# A nanobody against a YbaK/EbsC family protein

The target was a YbaK/EbsC family protein from Weissella confusa.

Target sequence: MIAGYAGTRTKTLLLNNSNKTEYYLVVMSDNVRLDLKKFQSTVQSTRLSMASPERLKIKLGVTPGSVSIFGLLNNVDHDVHVYFDEQIVSTETLVFHPNDNTQTWFIKTGDVMKFVQEMGFEPNVVAL

Starting nanobody, numbered sequentially along the chain: EVQLVESGGGLVQAGGSLRLSCVASGISSGLDNMAWYRQPPGNERDWVATITNKNITYADSVKGRFTVSRDNAKNTLYLQMNSLEPEDTATYYCWDYIEGIWGQGTLVTVSS

Predicted starting complex, target first:
Amino acid sequence: MIAGYAGTRTKTLLLNNSNKTEYYLVVMSDNVRLDLKKFQSTVQSTRLSMASPERLKIKLGVTPGSVSIFGLLNNVDHDVHVYFDEQIVSTETLVFHPNDNTQTWFIKTGDVMKFVQEMGFEPNVVAL
Amino acid sequence: EVQLVESGGGLVQAGGSLRLSCVASGISSGLDNMAWYRQPPGNERDWVATITNKNITYADSVKGRFTVSRDNAKNTLYLQMNSLEPEDTATYYCWDYIEGIWGQGTLVTVSS
Repeated sequence: MIAGYAGTRTKTLLLNNSNKTEYYLVVMSDNVRLDLKKFQSTVQSTRLSMASPERLKIKLGVTPGSVSIFGLLNNVDHDVHVYFDEQIVSTETLVFHPNDNTQTWFIKTGDVMKFVQEMGFEPNVVAL
Repeated sequence: EVQLVESGGGLVQAGGSLRLSCVASGISSGLDNMAWYRQPPGNERDWVATITNKNITYADSVKGRFTVSRDNAKNTLYLQMNSLEPEDTATYYCWDYIEGIWGQGTLVTVSS
């Protein structure tokens, strides 16, 4: 139970395929674990793994503790494919922790989705 | 003010079809960034489909049977439901996640 919060707590993960030609930014509820095999099937990708710290820095300009959709500002190649879990899209407010123990951001779901679109990315919605 | 009104629900036998409508009023842009959800009796709301500016995505349980479409001239989002099953029984809601507005819902009952 998330006491005192009005929104849905989220986490953000960056994945890449084995040859690092495709990247996937996944935004989902922080209380569930991503099923990589299911996600691979959903996006019809080869084997996926968590992006290394080097890939995070190159693609999003972030470190492992600070992955967020706002890193899309740094993705100049536009080679990151953005995915939102349908469970979080059904709520009005999303909660982000850009640094795990220092900041909490409450952002309307619509503003998050609009930000992704304005940066030139498609905010795909799937069941994760 | 923005309002979403769903209609088209009713009683239908398994294998049948229905088309739901969601009329949006007070919206100045097109019908992008919306979704269909459903709430089976006694259960939580389940995702059905989402339309964004470039894509439409569907829950696995409805792929191939349900189709989302829109008529921007009428400010109406549609959900065409074919090959209905008793498990599709639910109140269906449209959701505008940009405006943060739910419709009132329309009940679909699928009998065997």

All structures and binding effects described here were computed, and none were measured.

## CDR2 and its neighbouring loops

With N53R in place, the binder was predicted to bind the target better than the starting design. In CDR2, Asn53 had only grazed the target's Gln117 and Glu122, and Arg53 did the same. A positive charge near a glutamate may have helped, but the contacts did not explain the gain. This mutant became the reference.

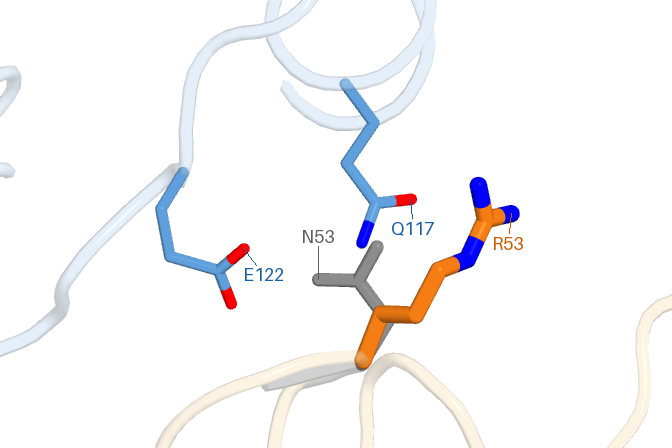
N53R beside the target's Gln117 and Glu122, with the old side chain gray, the new one orange and target residues blue. Each close-up shows one of several predicted models, with close polar atoms joined by dashes; only those that persist from model to model count as bonds in the text.

The T50I+N55Y+Y97F mutant was expected to bind far less tightly than the reference. In CDR2, Thr50 had rested on the target's Val125 and Asn55 had hydrogen-bonded to its Asn124. In CDR3, Tyr97 had lain against the target's Val89 and Met113, with a backbone-to-backbone hydrogen bond to Gly110. The mutant could not be placed reliably on the target, and no single mutation could be blamed.

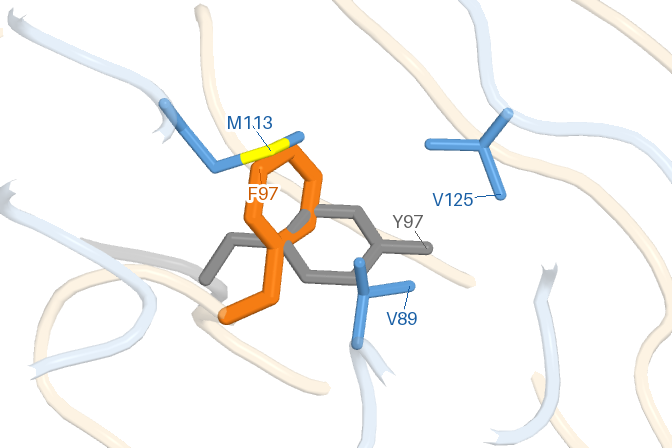
Y97F, laid onto the earlier design's pose, near the target's Val89, Met113 and Val125.

In the T50W+K54P+I98Y mutant, predicted recognition of the target was much poorer, again without a dependable binding pose. Besides replacing Thr50, it changed Lys54, which had met the target's Glu122 through packing and a backbone hydrogen bond, and Ile98, which had leaned on the target's Gly110 and Lys114. Proline lacks a backbone NH and the aromatics demand more room, so several causes were possible.

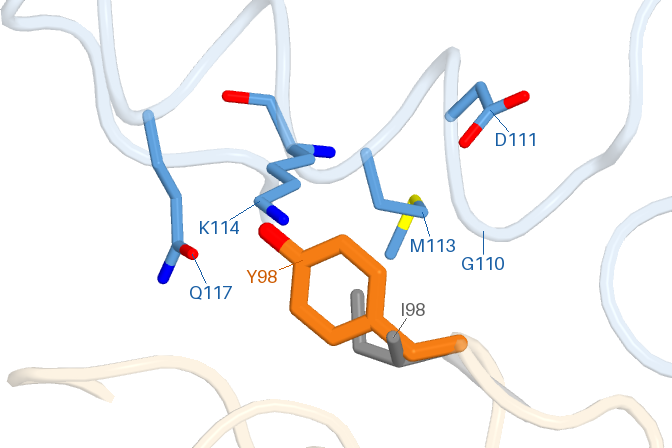
I98Y, laid onto the earlier design's pose, with the target's Gly110, Asp111, Met113, Lys114 and Gln117.

Modelling suggested that T50V alone greatly weakened the interface. Valine has nearly the shape of threonine and might seem a natural partner for the target's Val125, yet no trustworthy pose emerged. The hydroxyl of Thr50 had made no hydrogen bond to the target, so it may instead have supported the binder's own structure. Its loss could also have contributed in both triple mutants.

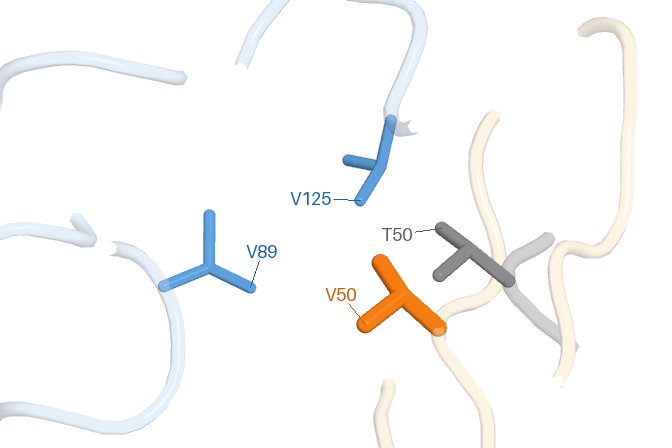
T50V near the target's Val89 and Val125.

Our calculations indicated that D32G+T50I+K54F strongly disfavored complex formation. In CDR1, Asp32 had only brushed the target's Gln117. The other mutations removed the Thr50 hydroxyl and the positive charge beside the target's Glu122. With the mutant's placement uncertain, their effects could not be separated.

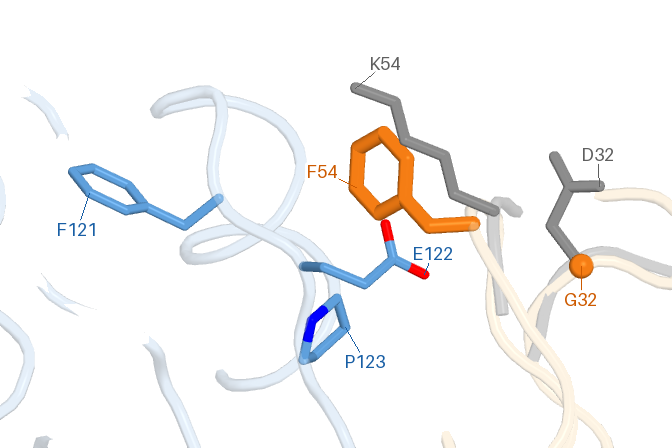
K54F and D32G, laid onto the earlier design's pose, with the target's Phe121, Glu122 and Pro123.

For the S29D+K54R+I98W mutant, we expected stronger binding than the reference's. Position 29, in CDR1, had no lasting contact with the target before or after. Arg54 kept the lysine's contacts with the target's Glu122 and added a salt bridge, while Trp98 lay against the target's Lys114 and Gln117 instead of Gly110 and Lys114.

Nearby, Thr52 gained packing on the target's Pro123, and Arg53 on its Gln117. The binder's Tyr37 and Trp95 lost their hydrogen bonds to the target backbone at Glu86 and Val89, respectively, and Trp95 left Ser90. The salt bridge and the broad indole ring were both plausible contributors, and all three mutations were carried into the new reference.

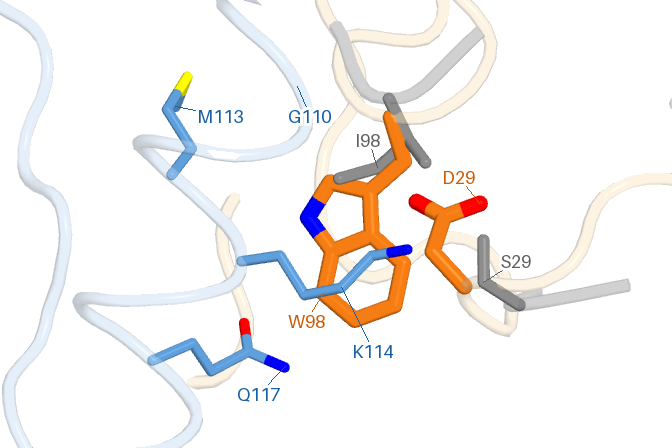
I98W and S29D, with the target's Gly110, Met113, Lys114 and Gln117.

## CDR1 and CDR2 around the target's Gln117 and Glu122

With T52S in place, the modelled binder bound much worse. Ser52 preserved the hydrogen bond to the target's Glu122 but no longer packed on its Pro123, although Trp95 regained its bond to the target's Val89. Serine is threonine without a methyl group, which suggested that the branch helped fill space or hold the hydroxyl steady.

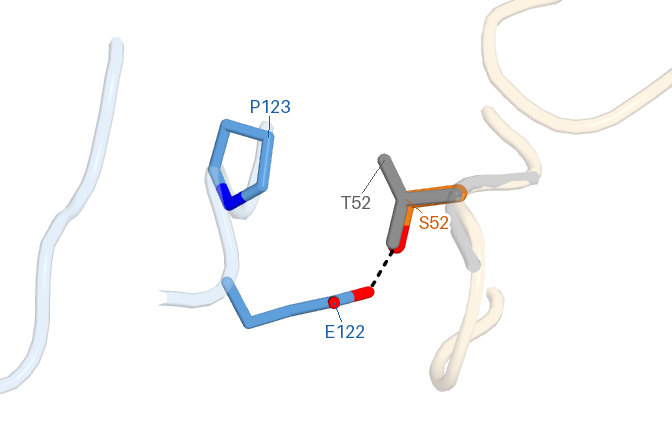
T52S with the target's Glu122 and Pro123.

The D32S mutant was predicted to hold the target far more weakly than the reference. Asp32 had scarcely reached the target's Gln117, and Ser32 made no consistent contact. The damage appeared indirect: Asn33 lost its hydrogen bond to the target's Gln117, and Arg53 its backbone bond to Glu122. Tyr37 and Trp95 recovered contacts with the target's Glu86 and Ser90, evidently without compensating.

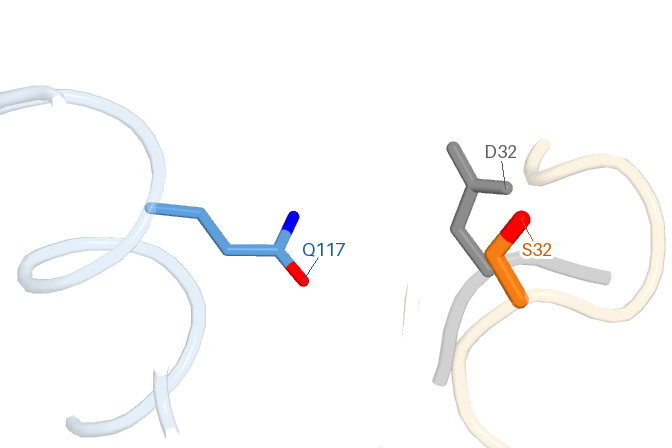
D32S near the target's Gln117.

In the N33F mutant, computed recognition fell far below the reference's. The amide of Asn33 had hydrogen-bonded to the target's Gln117, whereas Phe33 lay against the target's Met113 and Pro123, and Thr52 lost its own contact with that proline. New hydrophobic contact apparently could not replace a small, well-placed polar partner.

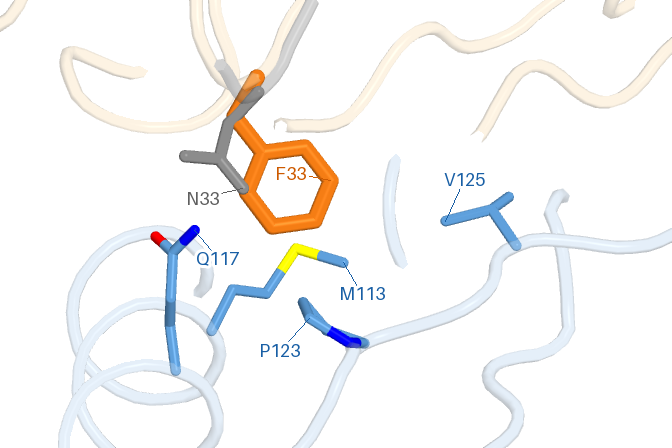
N33F among the target's Met113, Gln117, Pro123 and Val125.

The model indicated that R54Q severely weakened the interface, leaving no credible pose. Arg54 had engaged the target's Glu122 through packing, a backbone hydrogen bond and a salt bridge. Glutamine is long and polar but neutral. Since both lysine and arginine had supported a defined complex, positive charge seemed to matter here.

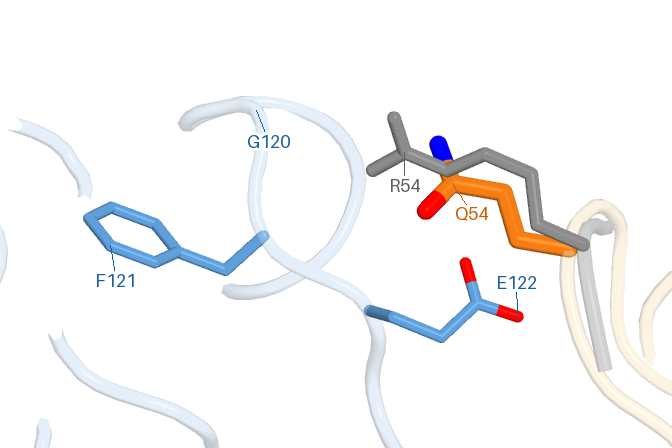
R54Q, laid onto the earlier design's pose, beside the target's Gly120, Phe121 and Glu122.

## CDR3 at the target's helix and CDR2 at its adjoining loop

Our calculations indicated that the reversion W98I disfavored complex formation. Ile98 returned to the target's Gly110 and Lys114, giving up Gln117, and Tyr97 regained its backbone bond to Gly110. However, Thr52 came off the target's Pro123, and Arg53 lost its packing on Gln117 and backbone bond to Glu122. Tryptophan thus outperformed isoleucine in this background, perhaps through how it seated CDR2.

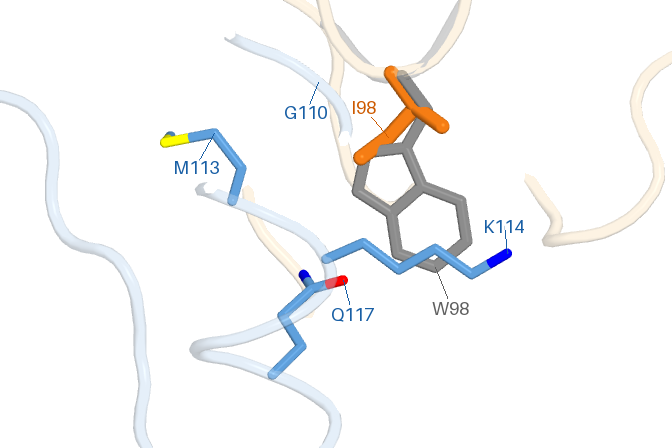
W98I with the target's Gly110, Met113, Lys114 and Gln117.

For the T50F+R53A+R54F mutant, we expected weaker binding than the reference's. The binder took a different pose, leaving its contacts with the target's Gln117, Glu122 and Val125 at these positions. Phe50 now met the target's Met50, Pro53 and Pro64, and the Ala53 backbone hydrogen-bonded to its Ser49. Phe54 lay against the target's Asn17, Ser18, Arg47, Leu48 and Ser49. Removing both arginines and Thr50 probably cost CDR2 its fit to the original site.

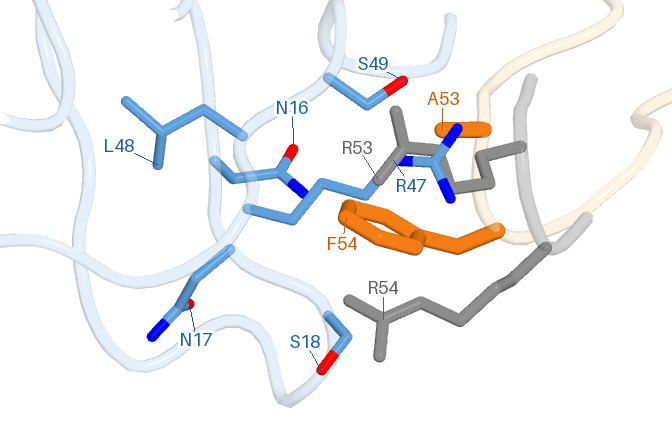
R54F and R53A, with the old binder laid onto the new pose, near the target's Asn16, Asn17, Ser18, Arg47, Leu48 and Ser49.

With N55L in place, predicted binding was far worse. Asn55 had hydrogen-bonded to the target's Asn124 and, through its backbone, to Glu122. Leu55, similar in size but nonpolar, merely rested against Glu122. Thr52 also lost the target's Pro123, while Trp95 regained its bond to Val89. This polar edge of the target seemed to need the amide.

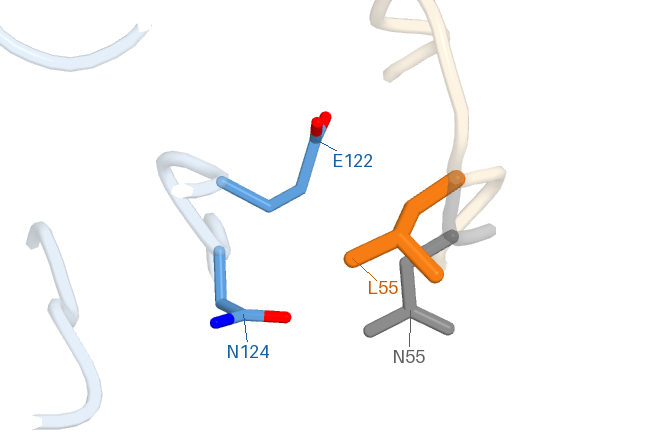
N55L with the target's Glu122 and Asn124.

The T52P mutant was expected to bind much less tightly than the reference. Pro52 had no hydroxyl to offer and only skimmed the target's Gln117, Glu122 and Pro123. Arg53 also lost its backbone bond to Glu122, perhaps because the rigid ring reshaped the loop. Tyr37 and Trp95 recovered their contacts with the target's Glu86, Val89 and Ser90, but that did not offset the losses.

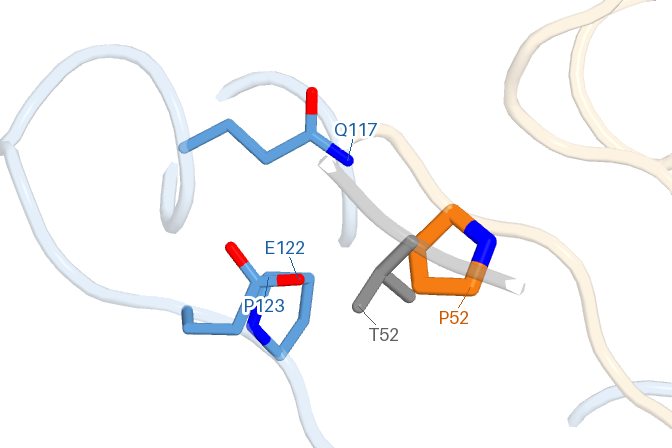
T52P near the target's Gln117, Glu122 and Pro123.

In the D32Q+Y97I+W98T mutant, predicted recognition improved over the reference. Gln32 made no persistent target contact. Ile97 kept the tyrosine's packing on the target's Val89 and Met113, showing that this nonpolar patch did not require a ring. Thr98 only grazed the target's Gly110 and Lys114.

Tyr37 and Trp95 re-formed their hydrogen bonds to the target backbone at Glu86 and Val89, and Trp95 returned to Ser90, while Asn55 lost its backbone bond to Glu122. A slimmer CDR3 may have let that side settle closer, although the same contacts had returned with T52P. No mutation could be credited alone, but neither Asp32 nor Trp98 was indispensable. This mutant became the reference.

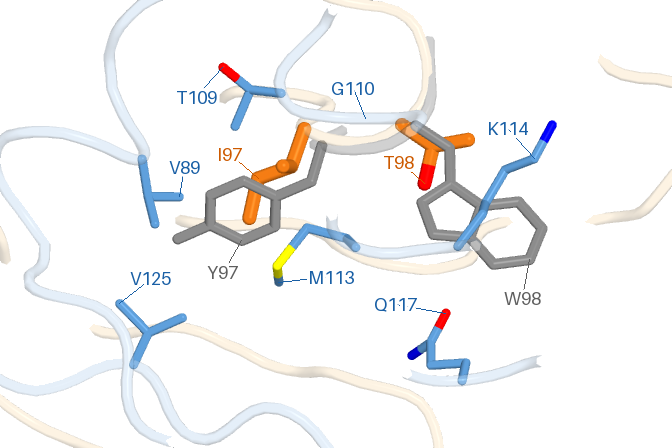
Y97I and W98T with the target's Val89, Thr109, Gly110, Met113, Lys114, Gln117 and Val125.

Modelling suggested that T52I weakened the interface. Ile52 traded the hydrogen bond to the target's Glu122 for packing on its Pro123 and Val125. Arg53 and Arg54 lost their backbone bonds to Glu122, and Arg54 its packing there. The penalty was milder than for serine or proline, though against a different reference. Together, these mutants suggested that position 52 benefited from both a branch and a hydroxyl.

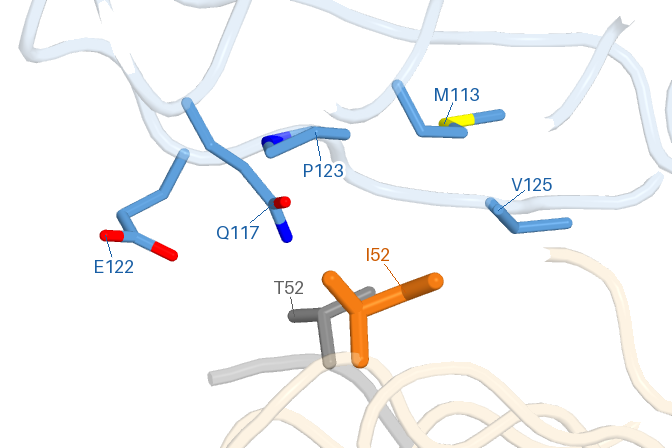
T52I among the target's Met113, Gln117, Glu122, Pro123 and Val125.

## The whole interface

The best design carried S29D+D32Q+N53R+K54R+Y97I+W98T. It was predicted to bind far better than the starting nanobody, with a confidently modelled interface.

Final sequence: EVQLVESGGGLVQAGGSLRLSCVASGISDGLQNMAWYRQPPGNERDWVATITRRNITYADSVKGRFTVSRDNAKNTLYLQMNSLEPEDTATYYCWDITEGIWGQGTLVTVSS

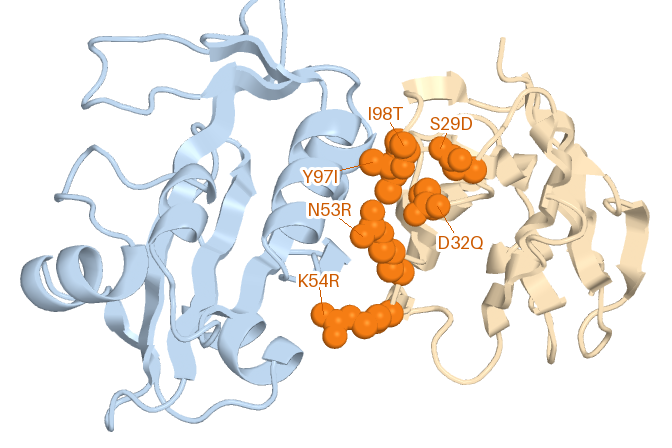
The final complex, with the target pale blue, the binder pale orange and side chains that differ from the start as orange spheres.

The predictions favored a polar, positively charged CDR2 around the target's Glu122. Thr52 hydrogen-bonded to it, the backbones of Arg53 and Arg54 added bonds, and Asn55 bonded to the target's nearby Asn124. Position 54 appeared to need a positive charge, although the final model did not retain the salt bridge. On either side, the predictions favored the binder's Asn33 facing the target's Gln117 and its Thr50 against Val125.

Hydrophobic packing was favored at binder position 97, where isoleucine sufficed to cover the target's Val89 and Met113. Position 98 depended on context and could be small. The binder's Trp47 covered the target's Glu86 and Val125 to Ala127, Thr57 bonded to the Val125 backbone, and Tyr37, Trp95 and Trp102 gathered around the target's Ser90. These positions were never mutated, so their preferences remained untested.

Above all, the predictions argued against nonpolar replacements at binder positions 33, 50, 52 and 55, against neutralizing position 54, and against serine at 32 or 52. They favored preserving the small polar side chains of the interface, even where a larger hydrophobic one offered new contacts.